# Reading a nanobody's interface with FlgN

The starting design is a 120-residue nanobody lying across the helices of FlgN, a flagellar biosynthesis protein from Clostridium.

Target sequence: MINELIKLIQSQEEELQRLLELLETQYKMIMSKDVFGLEGLVDKINECGKKIAKQEIERRNLTGEQNIKEIIYNSNNDKLKELYGKIQTTLNNTIMKKETNDMLLKQQIVFNNKMLEIINPRREMKTYNSYGNLSR

Starting nanobody: QLQLVESGGGLVQPGGSLRLSCAASGFIFFLNWMAWVRQPHGKGLEYIATITDGGDETYYSDSVKGRFTISRDNAKNTLYLQMNSLKPEDTAMYYCARLLVVSFDDIPYKGQGTQVTVSS

Predicted complex (target, then binder):
């Protein structure tokens, strides 16, 4: 189990780094108002997120009902402890970048309803609100 | 201000059904993955269902797979959990959560919760 957990967390860390890179690119495109670039990122970010979600399910199936912190601590495995610390750092950075990007997009949508149409991943499957933000 | 308001909990007999709702505001709902988590009395949070921002994929814990269905209506900023074939083990406080990234114990924001009690 410990060696499998190490491999899973390594794979999750790699995909989380890819997501962070995509979010950094998204940030740059938001700041430069590159609407075409933003549209091109939508599917890439979503597909990366799906891969991370599948990896997380696999990890939860491997650990079962056990607390992952307890598994790591009780294993006394230095590699596993280091990897867990690394992925927690990457996760925190990713969360912060995602929060920043969402706030900036919300601000731009207030001033440009066109942006809302472009970034909506399921436009044909949704009923638009005339103003986008009126249902706040 | 980000708000998540859960509703639809209650007392139900084993084998029964309930539908939980979560009204979301203060963030761009359709850009965010959403989840349902639960906390049985005296126990930690259990991750039970996740849905992508567009609703095209869903993920379930083994404890609820096949019995619960997560869904969302992005036009109404609302998240749902259809709970069928309820068992006493499903008794818990149920929370709606915004997920920025699916990860370990990272549940960055959840609402106040709605109680589900399954007993005869």
């Amino acid at each position: 189990m410990i060696n499998e957990l190490i491999k899973l967390i390594q794979s999750q860390e790699e995909e989380l780094q890819r997501l962070l890179e995509l979010l950094e690119t998204q940030y740059k495109m938001i700041m430069s108002k590159d609407v075409f670039g933003l549209e091109g990122l939508v599917d890439k970010i979503n597909e990366c997120g799906k891969k991370i979600a599948k990896q997380e399910i696999e990890r939860r199936n491997l650990t079962g009902e056990q607390n992952i912190k307890e598994i790591i601590y009780n294993s006394n495995n230095d590699k596993l402890k280091e990897l867990y610390g690394k992925i927690q750092t990457t996760l925190n950075n990713t969360i912060m970048k995602k929060e920043t990007n969402d706030m900036l997009l919300k601000q731009q949508i207030v001033f440009n309803n066109k942006m809302l149409e472009i970034i909506n991943p399921r436009r044909e499957m949704k009923t638009y609100n005339s103003y986008g933000n009126l249902s706040r | 201000q980000l708000q998540l308001v859960e509703s639809g909990g209650g007392l139900v007999q084993p084998g029964g059904s309930l539908r939980l709702s979560c009204a979301a505001s203060g963030f761009i709902f359709f850009l965010n993955w959403m989840a349902w988590v639960r906390q049985p009395h005296g126990k930690g949070l259990e991750y039970i269902a996740t849905i992508t921002d567009g609703g095209d994929e869903t993920y379930y814990s083994d404890s609820v797979k096949g019995r619960f269905t997560i869904s969302r209506d992005n036009a109404k900023n609302t998240l749902y959990l259809q709970m069928n074939s309820l068992k006493p083990e499903d008794t818990a406080m149920y929370y709606c959560a915004r997920l920025l990234v699916v990860s370990f114990d990272d549940i960055p924001y959840k609402g106040q919760g709605t109680q589900v009690t399954v007993s005869s």

Numbering is sequential along each chain and follows no antibody scheme. The binder's CDR1 loop reaches target Leu105 and Ile119, its CDR2 region faces target Lys50, and its CDR3 loop settles among nonpolar target residues such as Ile87 and Leu91. All structures and binding effects here are computed, not measured.

## The target's Ala53 helix and the CDR3 loop

Binder Tyr59 rests against target Ala53 and Ile57. Is the tyrosine 59 to methionine design a weaker or stronger partner for the target?

Prediction: Weaker, it appears, so the parent sequence, the best design so far, stays unchanged. No reliable bound arrangement emerges. A flexible methionine may cover this helix less well than a flat ring.

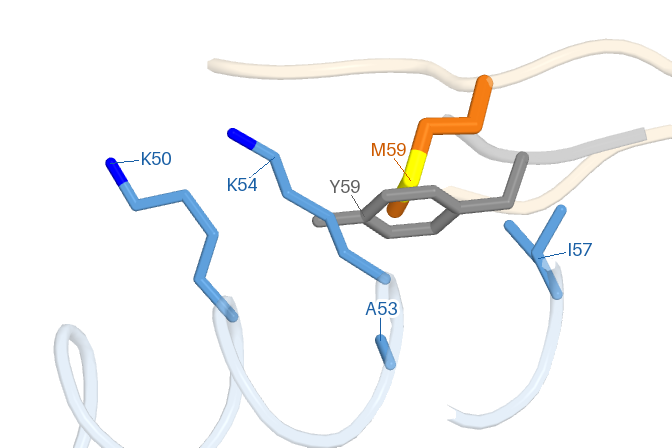
Tyrosine 59 to methionine, with the old side chain gray, the new one orange, and target Lys50, Ala53, Lys54 and Ile57 blue. Throughout, dashed lines are the polar contacts of just the one model drawn; the text follows the consensus of the predictions, so the two can differ.

Binder Trp33 lies on target Gly49, Lys50 and Ala53, while binder Glu57 forms a salt bridge with that lysine. Do tryptophan 33 to histidine and glutamate 57 to arginine together make the association less stable?

Prediction: Yes, far less stable, and both are discarded. The binder cannot be placed with confidence. Poorer packing and repulsion from target Lys50 are both plausible, but this design cannot separate them.

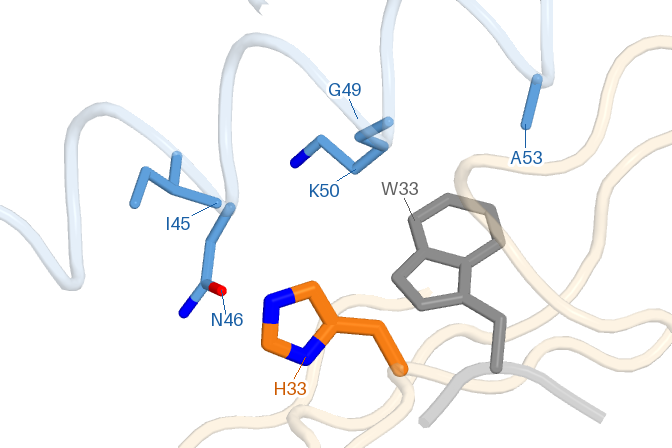
Tryptophan 33 to histidine, beside target Gly49, Lys50 and Ala53.

Binder Val102 touches target Ala53. Would you keep the valine 102 to proline design or drop it?

Prediction: Keep it; modelled binding improves, and this becomes the parent sequence. The proline meets target Gly49 and Ile52, and binder Val101 gains contact with target Ile95. Proline may hold CDR3 in a shape that fits the helix.

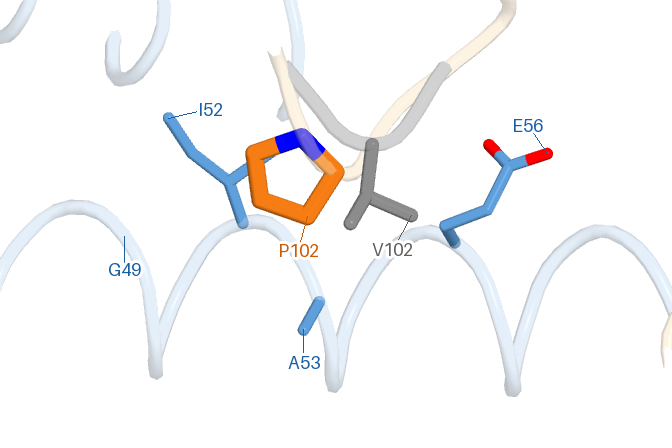
Valine 102 to proline, with target Gly49, Ile52, Ala53 and Glu56.

Binder Asp105 has no lasting target contact. What does aspartate 105 to tyrosine do to affinity?

Prediction: Nothing meaningful, and the parent sequence stands. The tyrosine hydrogen-bonds to target Gln12 and lies against target Arg59, Ile68, Ile87 and Leu91, while binder Arg98 gains a salt bridge to target Glu99. The contacts do not explain why no benefit follows.

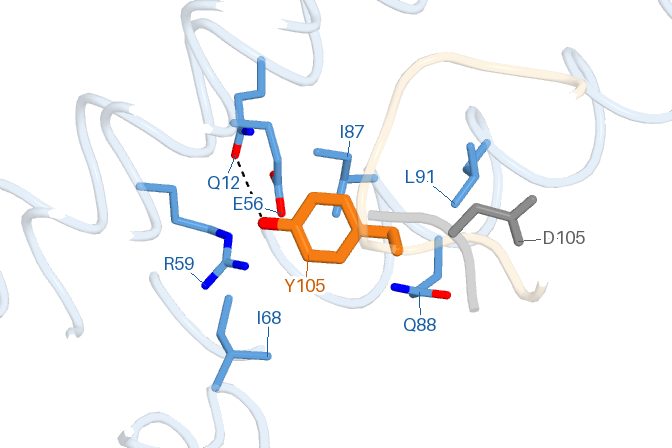
Aspartate 105 to tyrosine, among target Gln12, Arg59, Ile68, Ile87 and Leu91.

## Around target Lys50 and Ile87

Binder Gly26 makes a backbone hydrogen bond with target Lys106, and binder Thr52 touches target Lys50. Do glycine 26 to tryptophan and threonine 52 to tyrosine impair binding?

Prediction: Yes, severely, and neither is kept. The tryptophan only grazes target Lys106, the tyrosine meets target Lys50 and Ala53, and binder Pro102 loses target Gly49. Added bulk at either site could disturb the fit.

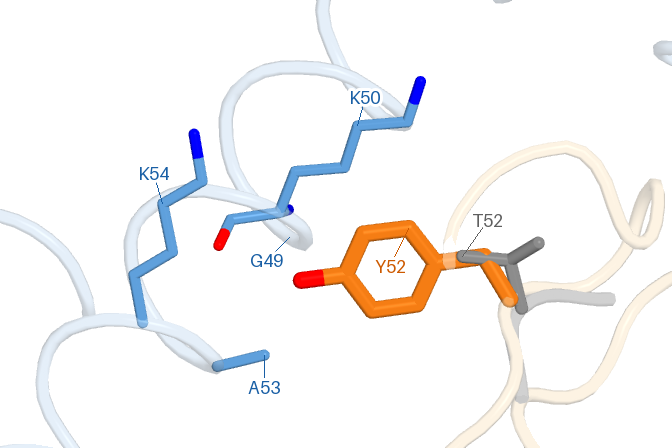
Threonine 52 to tyrosine, near target Lys50 and Ala53.

Binder Trp33 covers target Gly49, Lys50 and Ala53. Does tryptophan 33 to phenylalanine give a weaker or stronger partner?

Prediction: Stronger, it appears, and the replacement joins the parent sequence. The smaller ring retains target Gly49 and Lys50. Binder Glu57 gains a salt bridge to target Lys54 and binder Phe104 reaches target Ile9, although binder Pro102 loses target Gly49. A compact nonpolar ring may let its neighbours settle better.

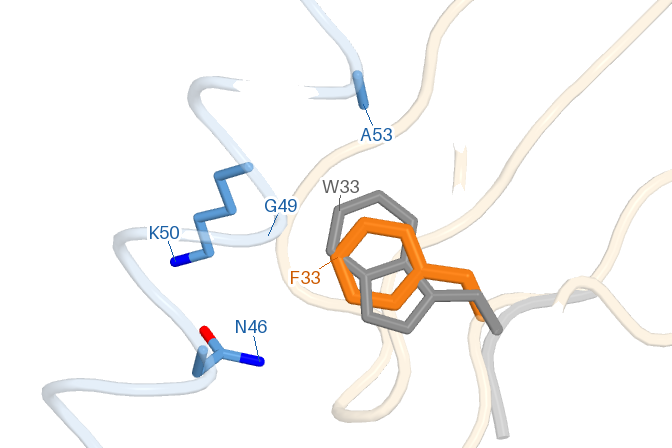
Tryptophan 33 to phenylalanine, with target Asn46, Gly49, Lys50 and Ala53.

Binder Pro102 touches target Ile52 and Ala53. Binder Phe104 nestles among target Ile9, Gln12, Arg59, Ile68 and Ile87, with a backbone hydrogen bond to target Glu56. Do proline 102 to serine and phenylalanine 104 to glutamine destabilize the association?

Prediction: Yes, greatly, so the parent sequence is retained. No dependable pose is found. Serine may loosen the loop and glutamine may suit the largely nonpolar pocket poorly, though neither is tested alone.

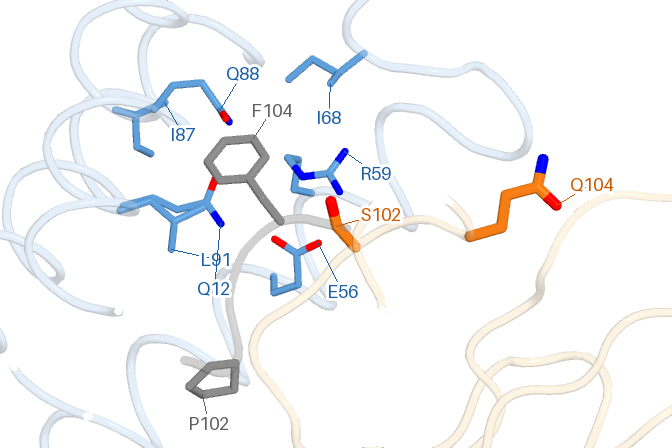
Phenylalanine 104 to glutamine and proline 102 to serine, laid onto the earlier design's pose, with target Glu56, Arg59, Ile68 and Ile87.

Binder Glu57 forms salt bridges with target Lys50 and Lys54. Would you keep or drop glutamate 57 to tryptophan?

Prediction: Drop it; computed binding suffers. The tryptophan merely brushes target Lys50. Binder Tyr59 loses target Ala53 and Lys54, and binder Phe104 loses its bond to target Glu56. The charge pairing probably helps seat this whole face.

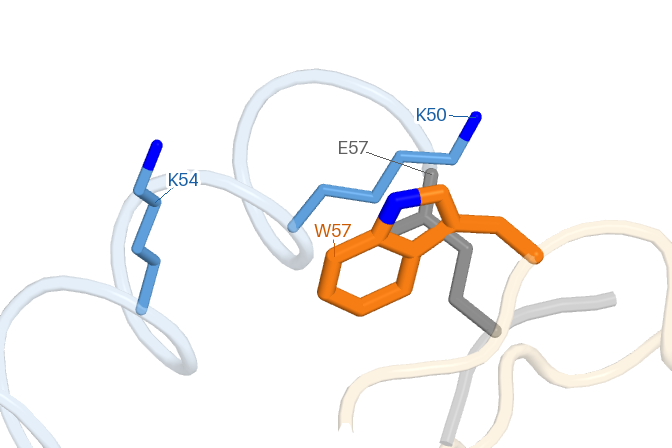
Glutamate 57 to tryptophan, beside target Lys50 and Lys54.

## Across the CDR loops

Binder Leu31 touches target Ile119 and makes a backbone hydrogen bond with target Lys98. Binder Gly54 skims target Pro121 and Arg122. What do leucine 31 to isoleucine and glycine 54 to alanine do to affinity?

Prediction: They raise it, and both enter the parent sequence. The isoleucine keeps only target Ile119. The alanine rests on target Pro121 and Arg122, with a backbone hydrogen bond to the latter. Binder Asp53 also reaches target Pro121, while binder Arg98 loses a salt bridge to target Asp102. A closer fit to the target loop may be responsible, but the credit belongs to the pair.

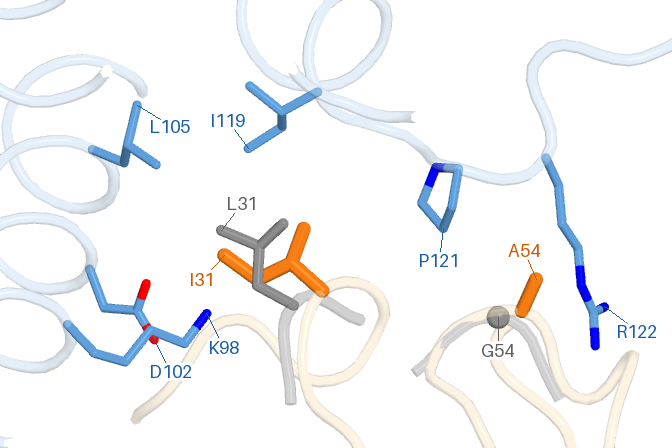
Leucine 31 to isoleucine and glycine 54 to alanine, with target Lys98, Ile119, Pro121 and Arg122.

Binder Pro102 now sits against target Gly49, Ile52 and Ala53. Does proline 102 to aspartate impair binding?

Prediction: Yes, badly, so proline stays. The aspartate finds no steady partner and the binder shifts. Binder Arg98, Leu99 and Leu100 gain contacts, but links to target Lys54, Lys106 and Ile109 are lost. This nonpolar patch probably disfavors a charge, and the loop may also miss proline's rigidity.

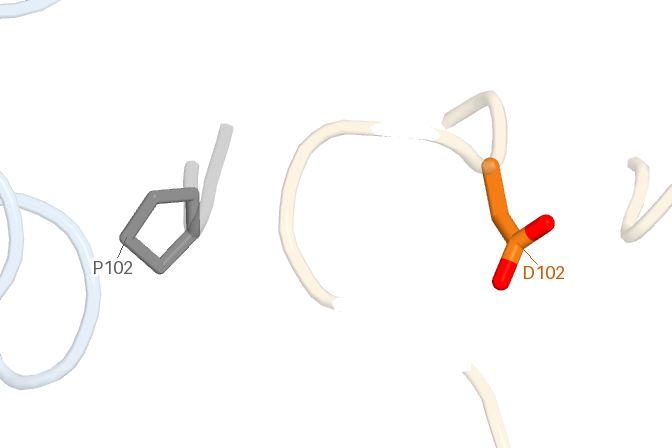
Proline 102 to aspartate, with the old binder laid onto the new pose and no target residue close enough to draw.

Binder Leu100 leans on target Lys98 and Glu99. Is the leucine 100 to arginine design a weaker or stronger partner?

Prediction: Apparently neither, and leucine remains. The arginine touches target Ile95, and both it and binder Arg98 form salt bridges with target Glu99. The cost of drawing these charges out of water may cancel their attraction.

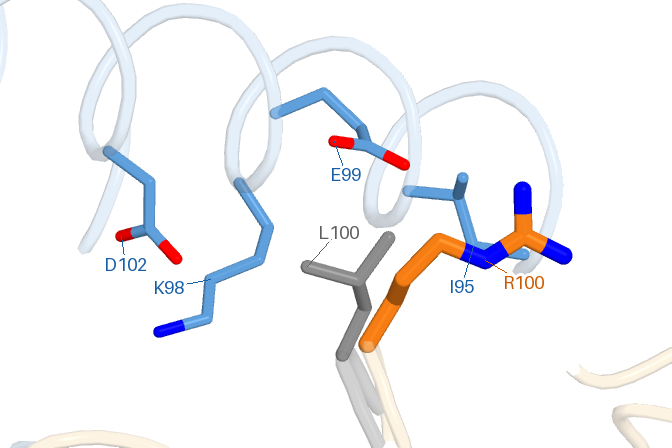
Leucine 100 to arginine, near target Ile95, Lys98 and Glu99.

Binder Phe30 lies against target Leu116, Ile119, Asn120 and Pro121. Binder Ser103 lightly brushes target Gln12, Leu16, Ile52, Glu56 and Leu91. Do phenylalanine 30 to lysine and serine 103 to asparagine make the association less stable?

Prediction: Yes, stability falls, and the pair is set aside. The lysine holds no lasting contact, while the asparagine meets target Leu91. Losing the ring's nonpolar packing is a likely cause, though asparagine may contribute.

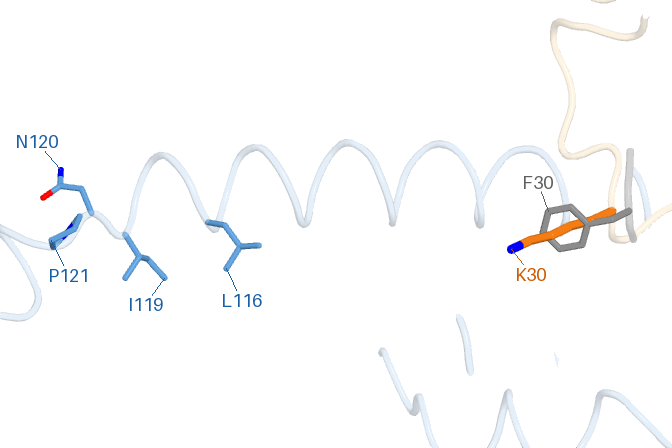
Phenylalanine 30 to lysine, with target Leu116, Ile119, Asn120 and Pro121.

Binder Ile28 contacts target Leu105, Lys106 and Ile109, and binder Leu100 contacts target Lys98 and Glu99. Would you keep a design combining isoleucine 28 to arginine with leucine 100 to tryptophan?

Prediction: Drop it; expected binding suffers heavily. The binder's placement becomes uncertain. Charge on a nonpolar patch, crowding by tryptophan, or both could be responsible.

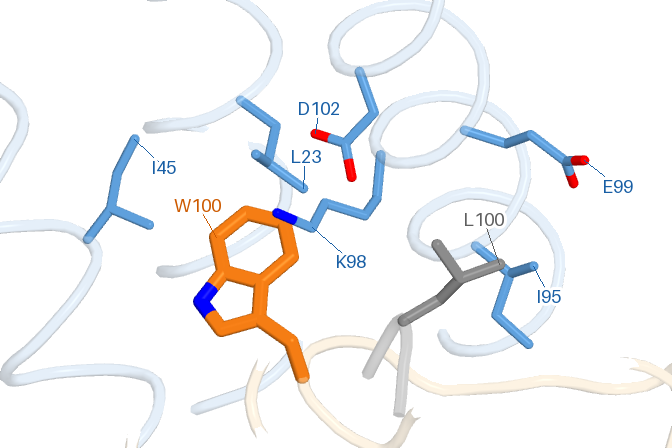
Leucine 100 to tryptophan, laid onto the earlier design's pose, with target Ile95, Lys98 and Glu99.

## The binder's sheet face and CDR2

Binder Phe33 covers target Gly49, Lys50 and Ala53. What does phenylalanine 33 to serine do to affinity?

Prediction: It lowers it sharply, and phenylalanine stays. No convincing complex emerges. Although phenylalanine improves on the larger tryptophan, serine is probably too small and polar to cover this surface.

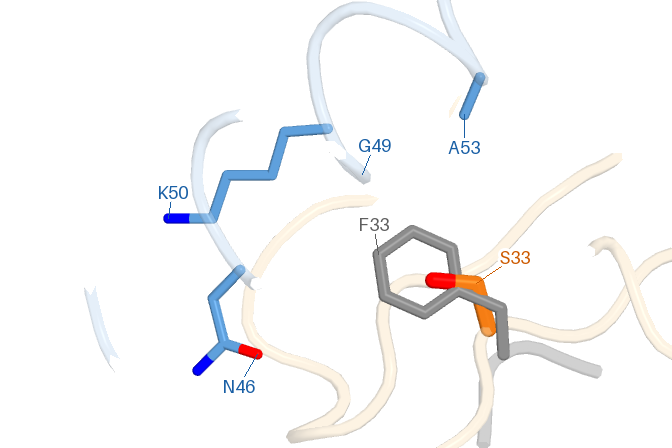
Phenylalanine 33 to serine, beside target Gly49, Lys50 and Ala53.

Binder Thr50 makes no consistent target contact. Does threonine 50 to tyrosine impair binding?

Prediction: No; binding is left about as it was, and the parent sequence stands. The tyrosine hydrogen-bonds to target Arg60, perhaps merely replacing a bond to water.

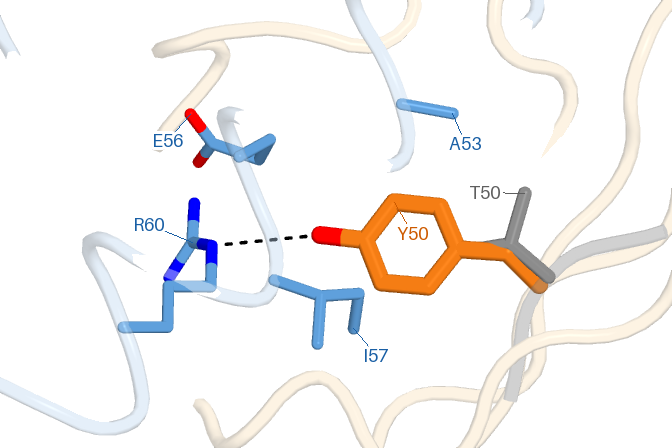
Threonine 50 to tyrosine, with target Ala53, Glu56, Ile57 and Arg60.

Binder Gly55 just reaches target Arg122. Does glycine 55 to glutamate give a weaker or stronger partner?

Prediction: Weaker, it appears, so glycine remains. The glutamate forms no steady contact despite the nearby arginine. The turn may need backbone angles that glycine adopts more easily.

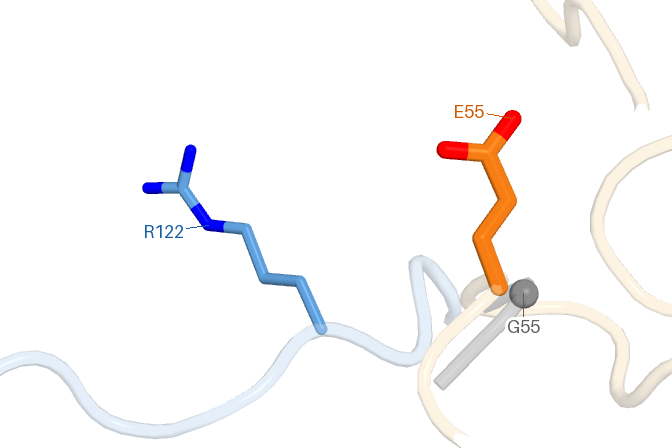
Glycine 55 to glutamate, near target Arg122.

## The whole interface

The best design carries valine 102 to proline, tryptophan 33 to phenylalanine, leucine 31 to isoleucine and glycine 54 to alanine. It is predicted to bind far better than the start.

Final nanobody: QLQLVESGGGLVQPGGSLRLSCAASGFIFFINFMAWVRQPHGKGLEYIATITDAGDETYYSDSVKGRFTISRDNAKNTLYLQMNSLKPEDTAMYYCARLLVPSFDDIPYKGQGTQVTVSS

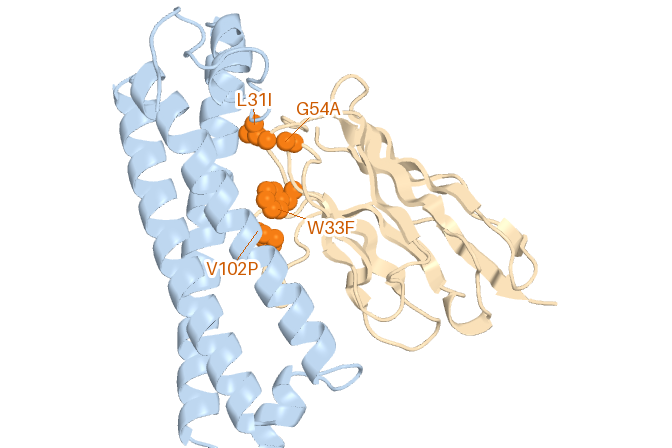
The final complex, with the target pale blue, the binder pale orange and side chains that differ from the start as orange spheres.

The predictions favor close nonpolar packing on the target helix around Gly49 and Ala53, with phenylalanine at binder position 33, proline at 102 and tyrosine at 59. Beside these, they favor an acid at binder position 57 to pair with target Lys50 and Lys54. Binder Ile31 and Ala54 are favored together, with glycine left at 55. Binder Ile28, Phe30 and Phe104 cover other nonpolar patches and seem best kept hydrophobic, although that evidence comes from paired replacements.

The predictions disfavor a small polar residue at binder position 33, an acid at 102 or 55, and bulky rings added together at 26 and 52. Extra contacts from arginine at binder position 100, or tyrosine at 50 or 105, are tolerated but bring no predicted gain.